# Fitting a minibinder to a RelE/ParE family toxin

How does a small protein cover a surface that is part strand, part oily patch and part charge? This site on a type II toxin-antitoxin system RelE/ParE family toxin from Pseudomonadota presents all three. Its strand edge offers backbone hydrogen bonds, while its helices mix nonpolar side chains with acids and bases that are costly to bury unpaired.

Target sequence: MPRVDLTHDADDDLEKIFDHLARFDAKNAAAKVREIHRELSVLAQSPMIGRPLSGDIRELLIGKRPHGYTARYRYTRGGIVLILSIRSQRQG

Starting 64-residue minibinder: MSERRHFDSEADFIRAMMPLLSREIARLAEEIAKSGGKKKEEYEKKYRALRDLLEELEEILRAL

A model of the two together, with the target as the first chain:
Amino acid sequence: MPRVDLTHDADDDLEKIFDHLARFDAKNAAAKVREIHRELSVLAQSPMIGRPLSGDIRELLIGKRPHGYTARYRYTRGGIVLILSIRSQRQG
Amino acid sequence: MSERRHFDSEADFIRAMMPLLSREIARLAEEIAKSGGKKKEEYEKKYRALRDLLEELEEILRAL
């Protein structure tokens, strides 16, 4: 099954998401982080589940609007899912 | 300049957040030391919430 990697930018996005959760929603932060991990891990088994945007780039919705996230990723032949960005659904 | 990182374990995902928590806990401890009254109580409440979160994440890591 394809390996899932993050770009530096996606890693930064995750850090900013966690920082916000810790500051403003600490009691739910662990659960939300685990949800993000679980949803991204689905891409290792079903890399084409996200909706196509352009070329090899796809979009995966995580959680429920408006409190969820949107992951953009590239899936290429060769078994690599590369997560490009993760954004809050509220702020875009 | 961008490097790729593996995203293949829950433990690694959770470990990446621990330095961020530690920094915020330290910042709140400084605010508590400088404050009094109701503002100190508000910082103490946030501080306790983050300590609880850190303990929860540590427990999750121990189980993984």

All structures and binding effects described here were computed, and none were measured. A script chose the edits, and each candidate was built on the running best and compared with it.

## Candidate 1

R5E/F13D/L21Y/E24Q was computed to be strongly unfavorable, and no reliable pose emerged. The binder's Arg5 and Glu24 had formed salt bridges with target Asp11 and Arg23, while its Phe13 and Leu21 covered target Leu14, Val33, His37 and Phe18. Removing both charge pairs and putting an acid on that largely nonpolar surface probably compounded the damage.

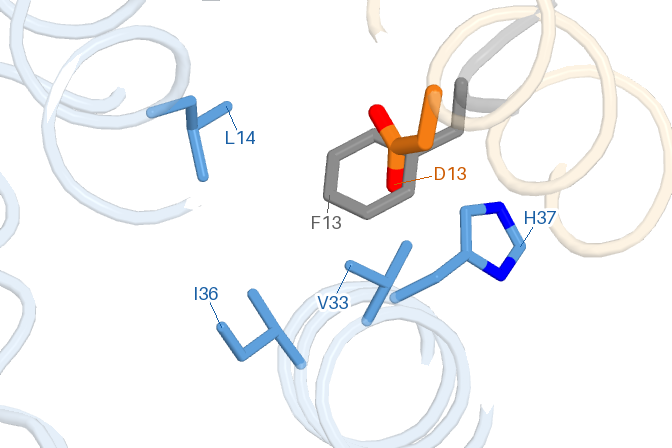
F13D overlaid on the earlier pose, with the old side chain gray, the new one orange, and target Leu14, Val33, Ile36 and His37 blue. Dashes in these pictures mark polar contacts in a single prediction; some don't hold up in repeat predictions, and the text doesn't count them.

## Candidate 2

S9N/E24M was expected to reduce affinity sharply. The binder adopted a different pose, with its Met24 against target Glu15 and Phe18 and its Asn9 hydrogen-bonded to target Gln45. Losing Glu24's salt bridge to target Arg23 may have allowed the shift.

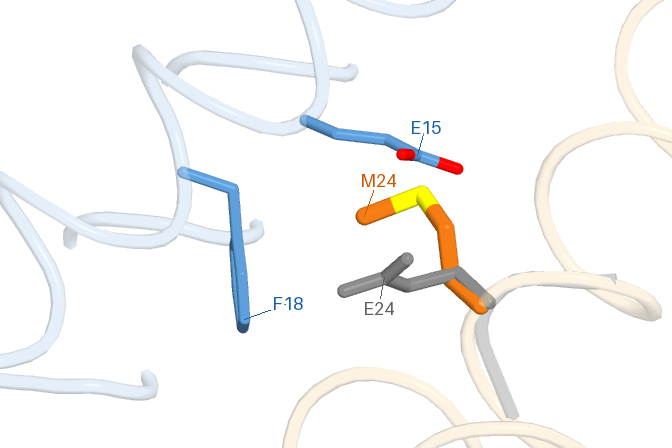
E24M near target Glu15 and Phe18, with the old binder overlaid on the new pose.

## Candidate 3

The calculation heavily disfavored F7W/L50Y, leaving the binder's placement uncertain. Its Phe7 had nestled among target Val4, Leu6, His37 and Leu40, and its Leu50 against target Ala22. Either larger ring may have been too bulky.

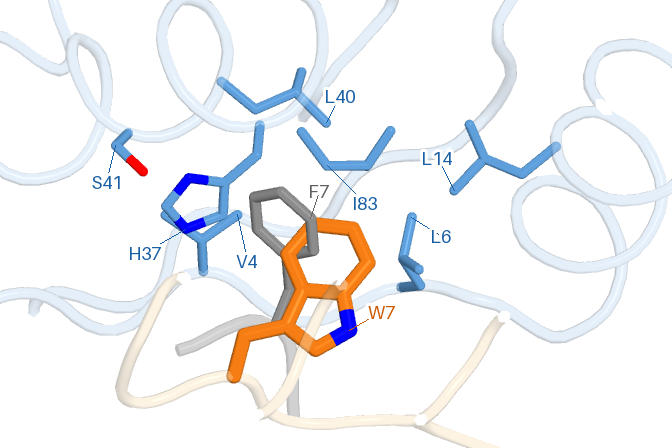
F7W among target Val4, Leu6, His37 and Leu40.

## Candidate 4

M17Y/L57R was predicted to be highly deleterious, with no dependable complex. The binder's Met17 had touched target Phe18, and its Leu57 target Ala30. A rigid phenol and a charged group plausibly suited these nonpolar contacts poorly.

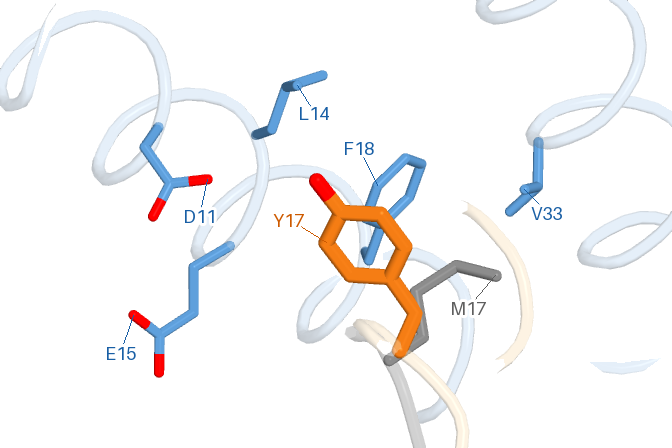
M17Y near target Leu14, Phe18 and Val33.

## Candidate 5

F7Y/S9Y/E10N/L53R was computed to be very unfavorable and could not be placed reliably. Asparagine could not reproduce the salt bridge from binder Glu10 to target Arg34, and arginine brought charge to where binder Leu53 had met target Phe18, Ala29 and Ala30. The tyrosines' share of the loss was unclear.

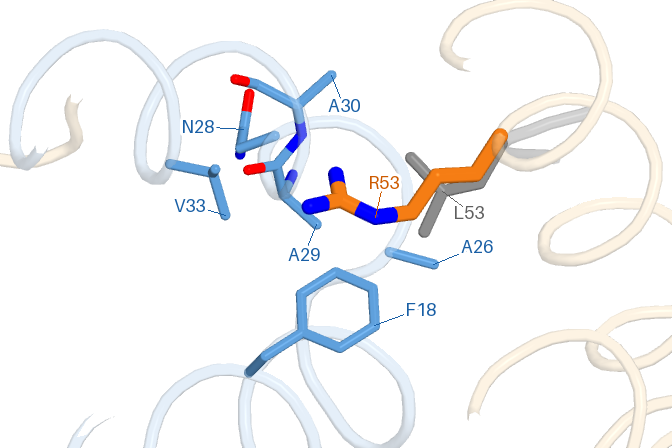
L53R overlaid on the earlier pose, near target Phe18, Ala29 and Ala30.

## Candidate 6

For R4D/F13Y, the calculation predicted a large loss of affinity and no trustworthy pose. Aspartate offered less reach than binder Arg4, which had rested on target Leu82. Tyrosine added a hydroxyl to binder Phe13, perhaps without a partner beside target Leu14 and Val33.

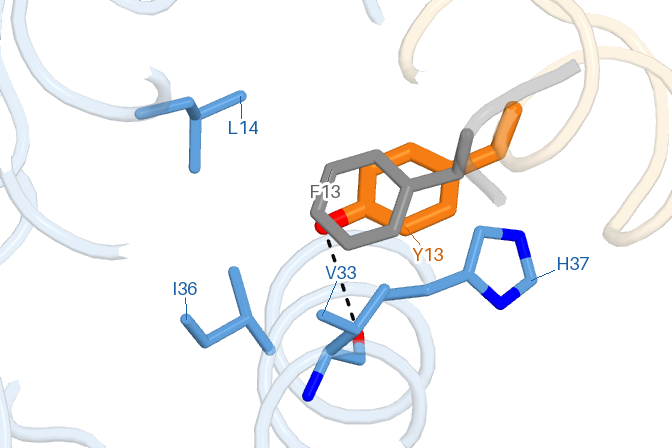
F13Y beside target Leu14, Val33 and His37.

## Candidate 7

F7E/F13Y/L21F/E56Y was strongly disfavored by the calculation, and its pose was unresolved. Trading binder Phe7 for an acid beside target Val4, Leu6 and Leu40 was a likely cost, though the other edits also enlarged side chains facing target Val33, Phe18 and Ala30.

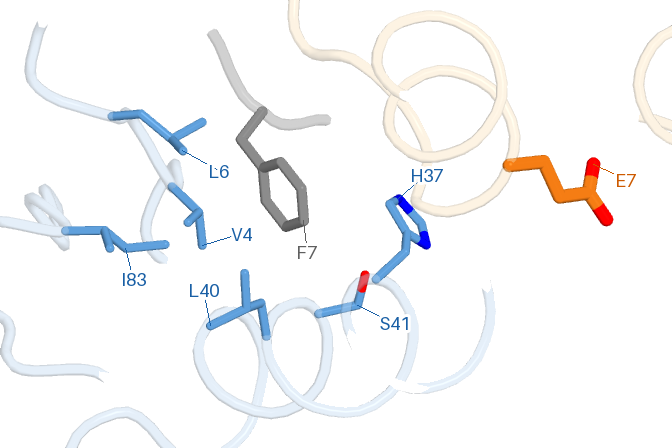
F7E overlaid on the earlier pose, among target Val4, Leu6 and Leu40.

## Candidate 8

E3S/H6N was expected to reduce affinity. The binder's Glu3 had made a backbone hydrogen bond with target His8, and its His6 had leaned on target Arg3. Neither replacement kept a steady contact, suggesting that side chains help hold the binder's short strand in place.

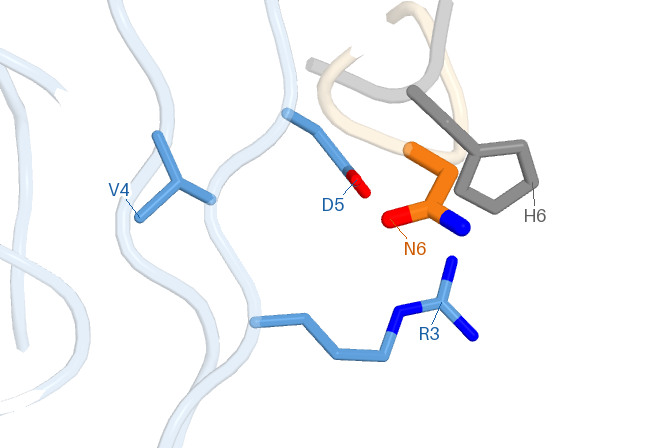
H6N beside target Arg3, Val4 and Asp5.

## Candidate 9

E10K/L53Y was predicted to be markedly deleterious, without a settled pose. Lysine reversed the binder charge that had paired with target Arg34, and tyrosine may have crowded target Phe18, Ala29 and Ala30. The starting design remained the running best.

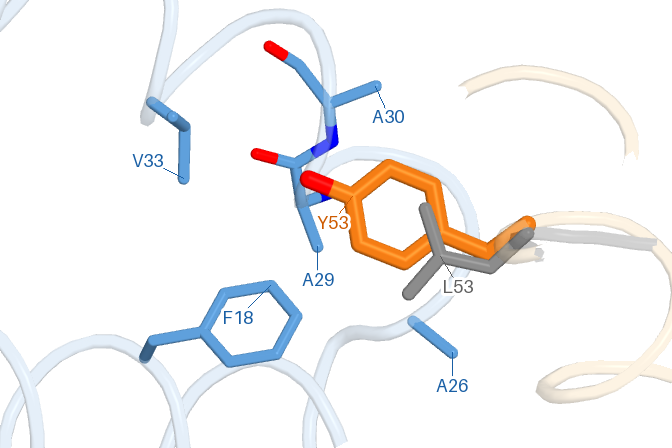
L53Y overlaid on the earlier pose, near target Phe18, Ala29 and Ala30.

## Candidate 10

R4F/R5H/S9N/K40R was expected to enhance affinity and became the running best, carrying all four edits forward. Where binder Arg4 had touched target Leu82, Phe4 also covered target Asp5 and Thr7. Binder His5 kept the backbone bond to target Leu6 and replaced the salt bridge to target Asp11 with a hydrogen bond. The binder's His6 also gained a bond to the backbone of target Val4.

A broad ring lying across the strand edge may have steadied the pairing, although no edit was isolated. Binder Asn9 only grazed target His37, and binder Arg40 made no lasting contact.

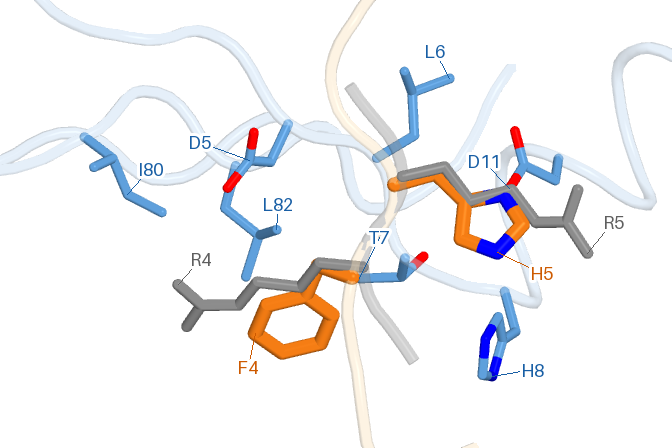
R4F/R5H beside target Asp5, Leu6, Thr7, Asp11 and Leu82.

## Candidate 11

E3G/F4W/F13L/A49F was computed to be highly unfavorable, with no credible pose. Glycine may have loosened the binder loop bonded to target His8, while leucine offered target Val33 and His37 less surface. Larger rings beside target Leu82 and Ala26 may also have fitted badly.

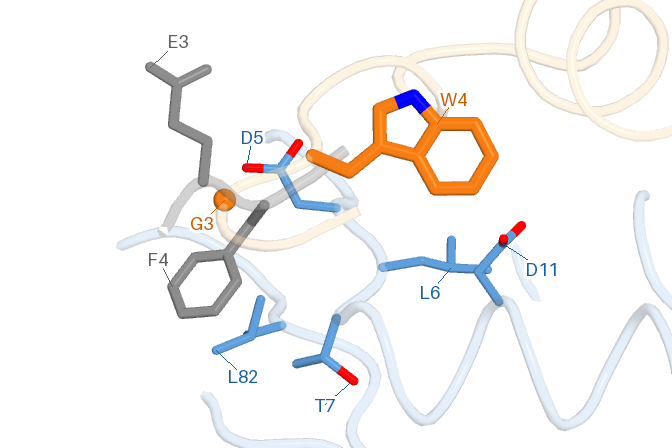
F4W/E3G near target Asp5, Thr7 and Leu82.

## Candidate 12

The calculation strongly disfavored M17S/E24M and found no convincing complex. Serine was probably too short to replace binder Met17 against target Phe18 and Val33. Removing binder Glu24 relieved a like-charge approach to target Asp19 but sacrificed the salt bridge to target Arg23.

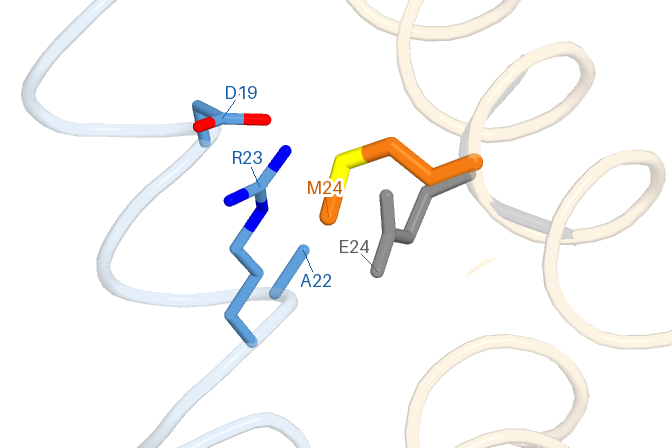
E24M overlaid on the earlier pose, near target Asp19, Ala22 and Arg23.

## Candidate 13

S2R/M17S was expected to reduce affinity greatly, and its placement was again uncertain. Binder Ser2 had only brushed target His8, so losing binder Met17's nonpolar contacts seemed the likelier cause, though the new arginine could have interfered.

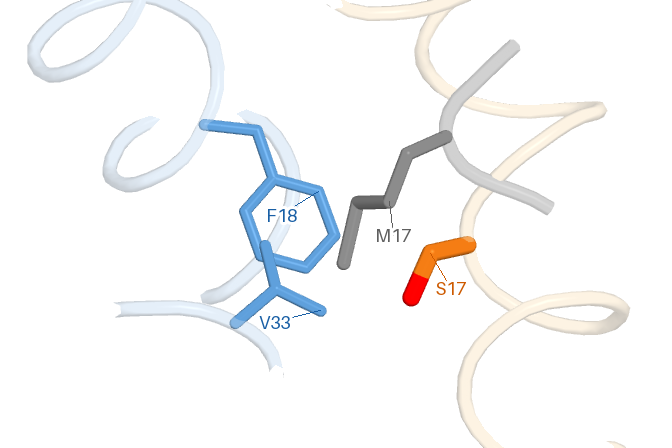
M17S facing target Phe18 and Val33.

## Candidate 14

K46M/A49R was predicted to be beneficial, and both edits entered the running best. Binder Lys46 had made no steady contact, whereas Met46 lay against target Asp19, Ala22 and Arg23. Binder Ala49 had scarcely reached target Ala26, but Arg49 contacted both Ala22 and Ala26 and hydrogen-bonded to the backbone of Ala22.

These long side chains appeared to extend the interface around the end of a target helix. Elsewhere, binder Met17 and Leu20 gained contact with target Leu14, while some contacts near the binder's strand were lost, including that of its Phe7 with target Ser41.

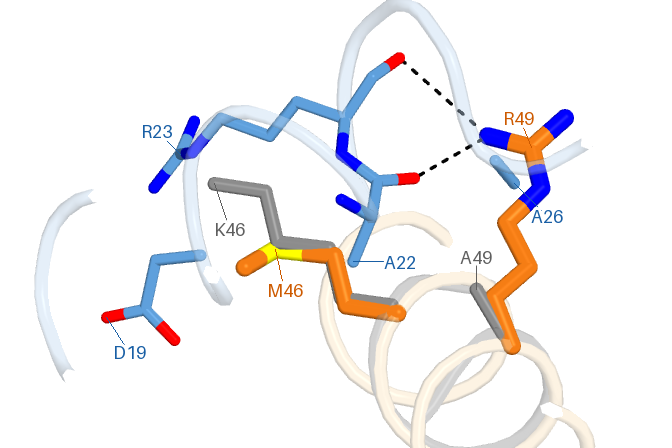
K46M/A49R near target Asp19, Ala22, Arg23 and Ala26, with the old binder overlaid on the new pose.

## Candidate 15

N9D/R49Q was computed to be very unfavorable. Binder Gln49 still touched target Ala26, but both it and binder Met46 lost target Ala22, and the backbone hydrogen bond disappeared. Binder position 9 remained marginal, which pointed toward arginine's reach as the missing feature without excluding an effect of the added acid.

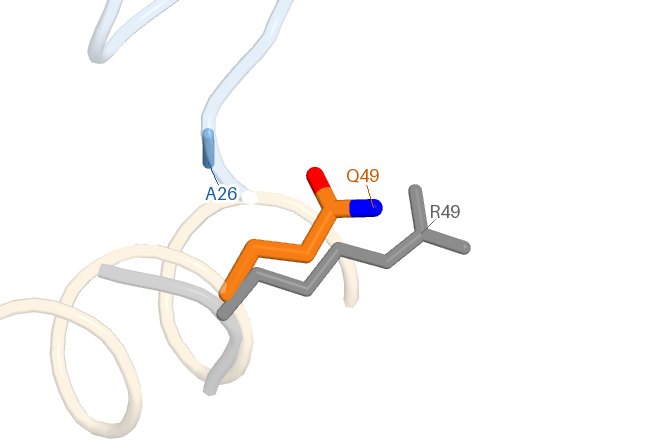
R49Q beside target Ala26, with the old binder overlaid on the new pose.

## Candidate 16

E10K/L20F/E24K/R49A was predicted to be severely deleterious. In an altered pose, binder Lys24 formed salt bridges with target Glu15 and Asp19, and binder Phe20 reached target Val33 and His37. Those gains apparently could not offset losing the binder's Glu10 salt bridge to target Arg34 and its Arg49 bond to target Ala22.

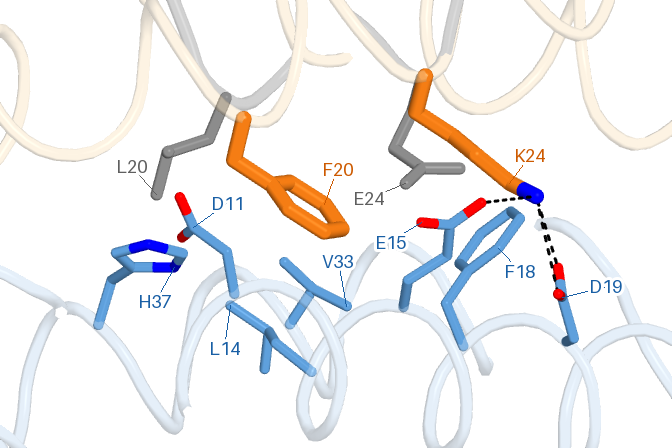
L20F/E24K near target Leu14, Glu15, Asp19 and Val33, with the old binder overlaid on the new pose.

## Candidate 17

M17S/R23E was heavily disfavored by the calculation, with no reliable pose. Serine withdrew the binder's nonpolar cover from target Leu14 and Phe18. The binder's own Arg23 had paired with target Glu15, so glutamate there probably turned attraction into repulsion.

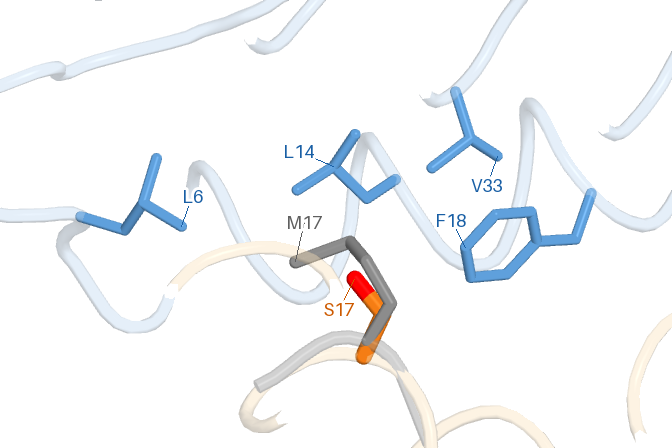
M17S overlaid on the earlier pose, near target Leu14, Phe18 and Val33.

## What the target wants from a binder

Candidate 14 was the overall best, carrying R4F/R5H/S9N/K40R/K46M/A49R. Its interface was modelled with confidence, and its predicted binding was far better than that of the start.

Final sequence: MSEFHHFDNEADFIRAMMPLLSREIARLAEEIAKSGGKKREEYEKMYRRLRDLLEELEEILRAL

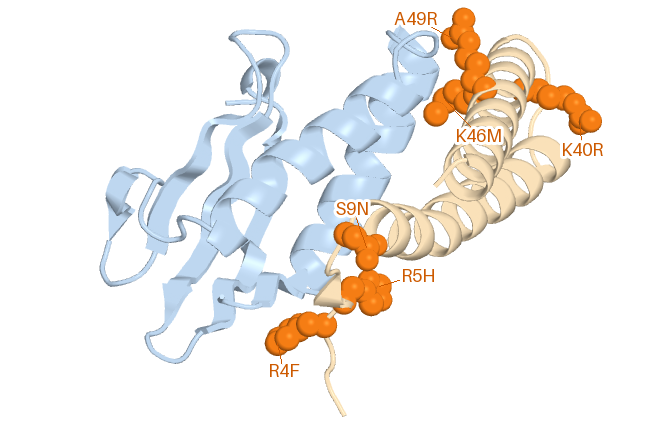
The final complex, with the target pale blue, the binder pale orange and side chains that differ from the start as orange spheres.

Every edit was tested in combination, so preferences at single positions remain inferences. Along the strand edge, the predictions favored backbone pairing with target Leu6, supported by binder Phe4 over target Leu82 and binder His5 bonded to target Asp11. Across the helices, they favored nonpolar binder side chains of the original size: Phe7 at target Val4, Leu6 and Leu40, Phe13 at target Val33 and His37, Met17 at target Leu14 and Phe18, and Leu53 at target Ala29 and Ala30.

At the rim, they favored binder Glu10 opposite target Arg34, binder Arg23 opposite target Glu15, and the long binder side chains Met46 and Arg49 around target Ala22. Binder Glu24 ended up near two target acids, yet no candidate replacing it was favored. The predictions argued against reversing paired charges, shortening Met17 or Arg49, and putting charge or extra bulk into the nonpolar center.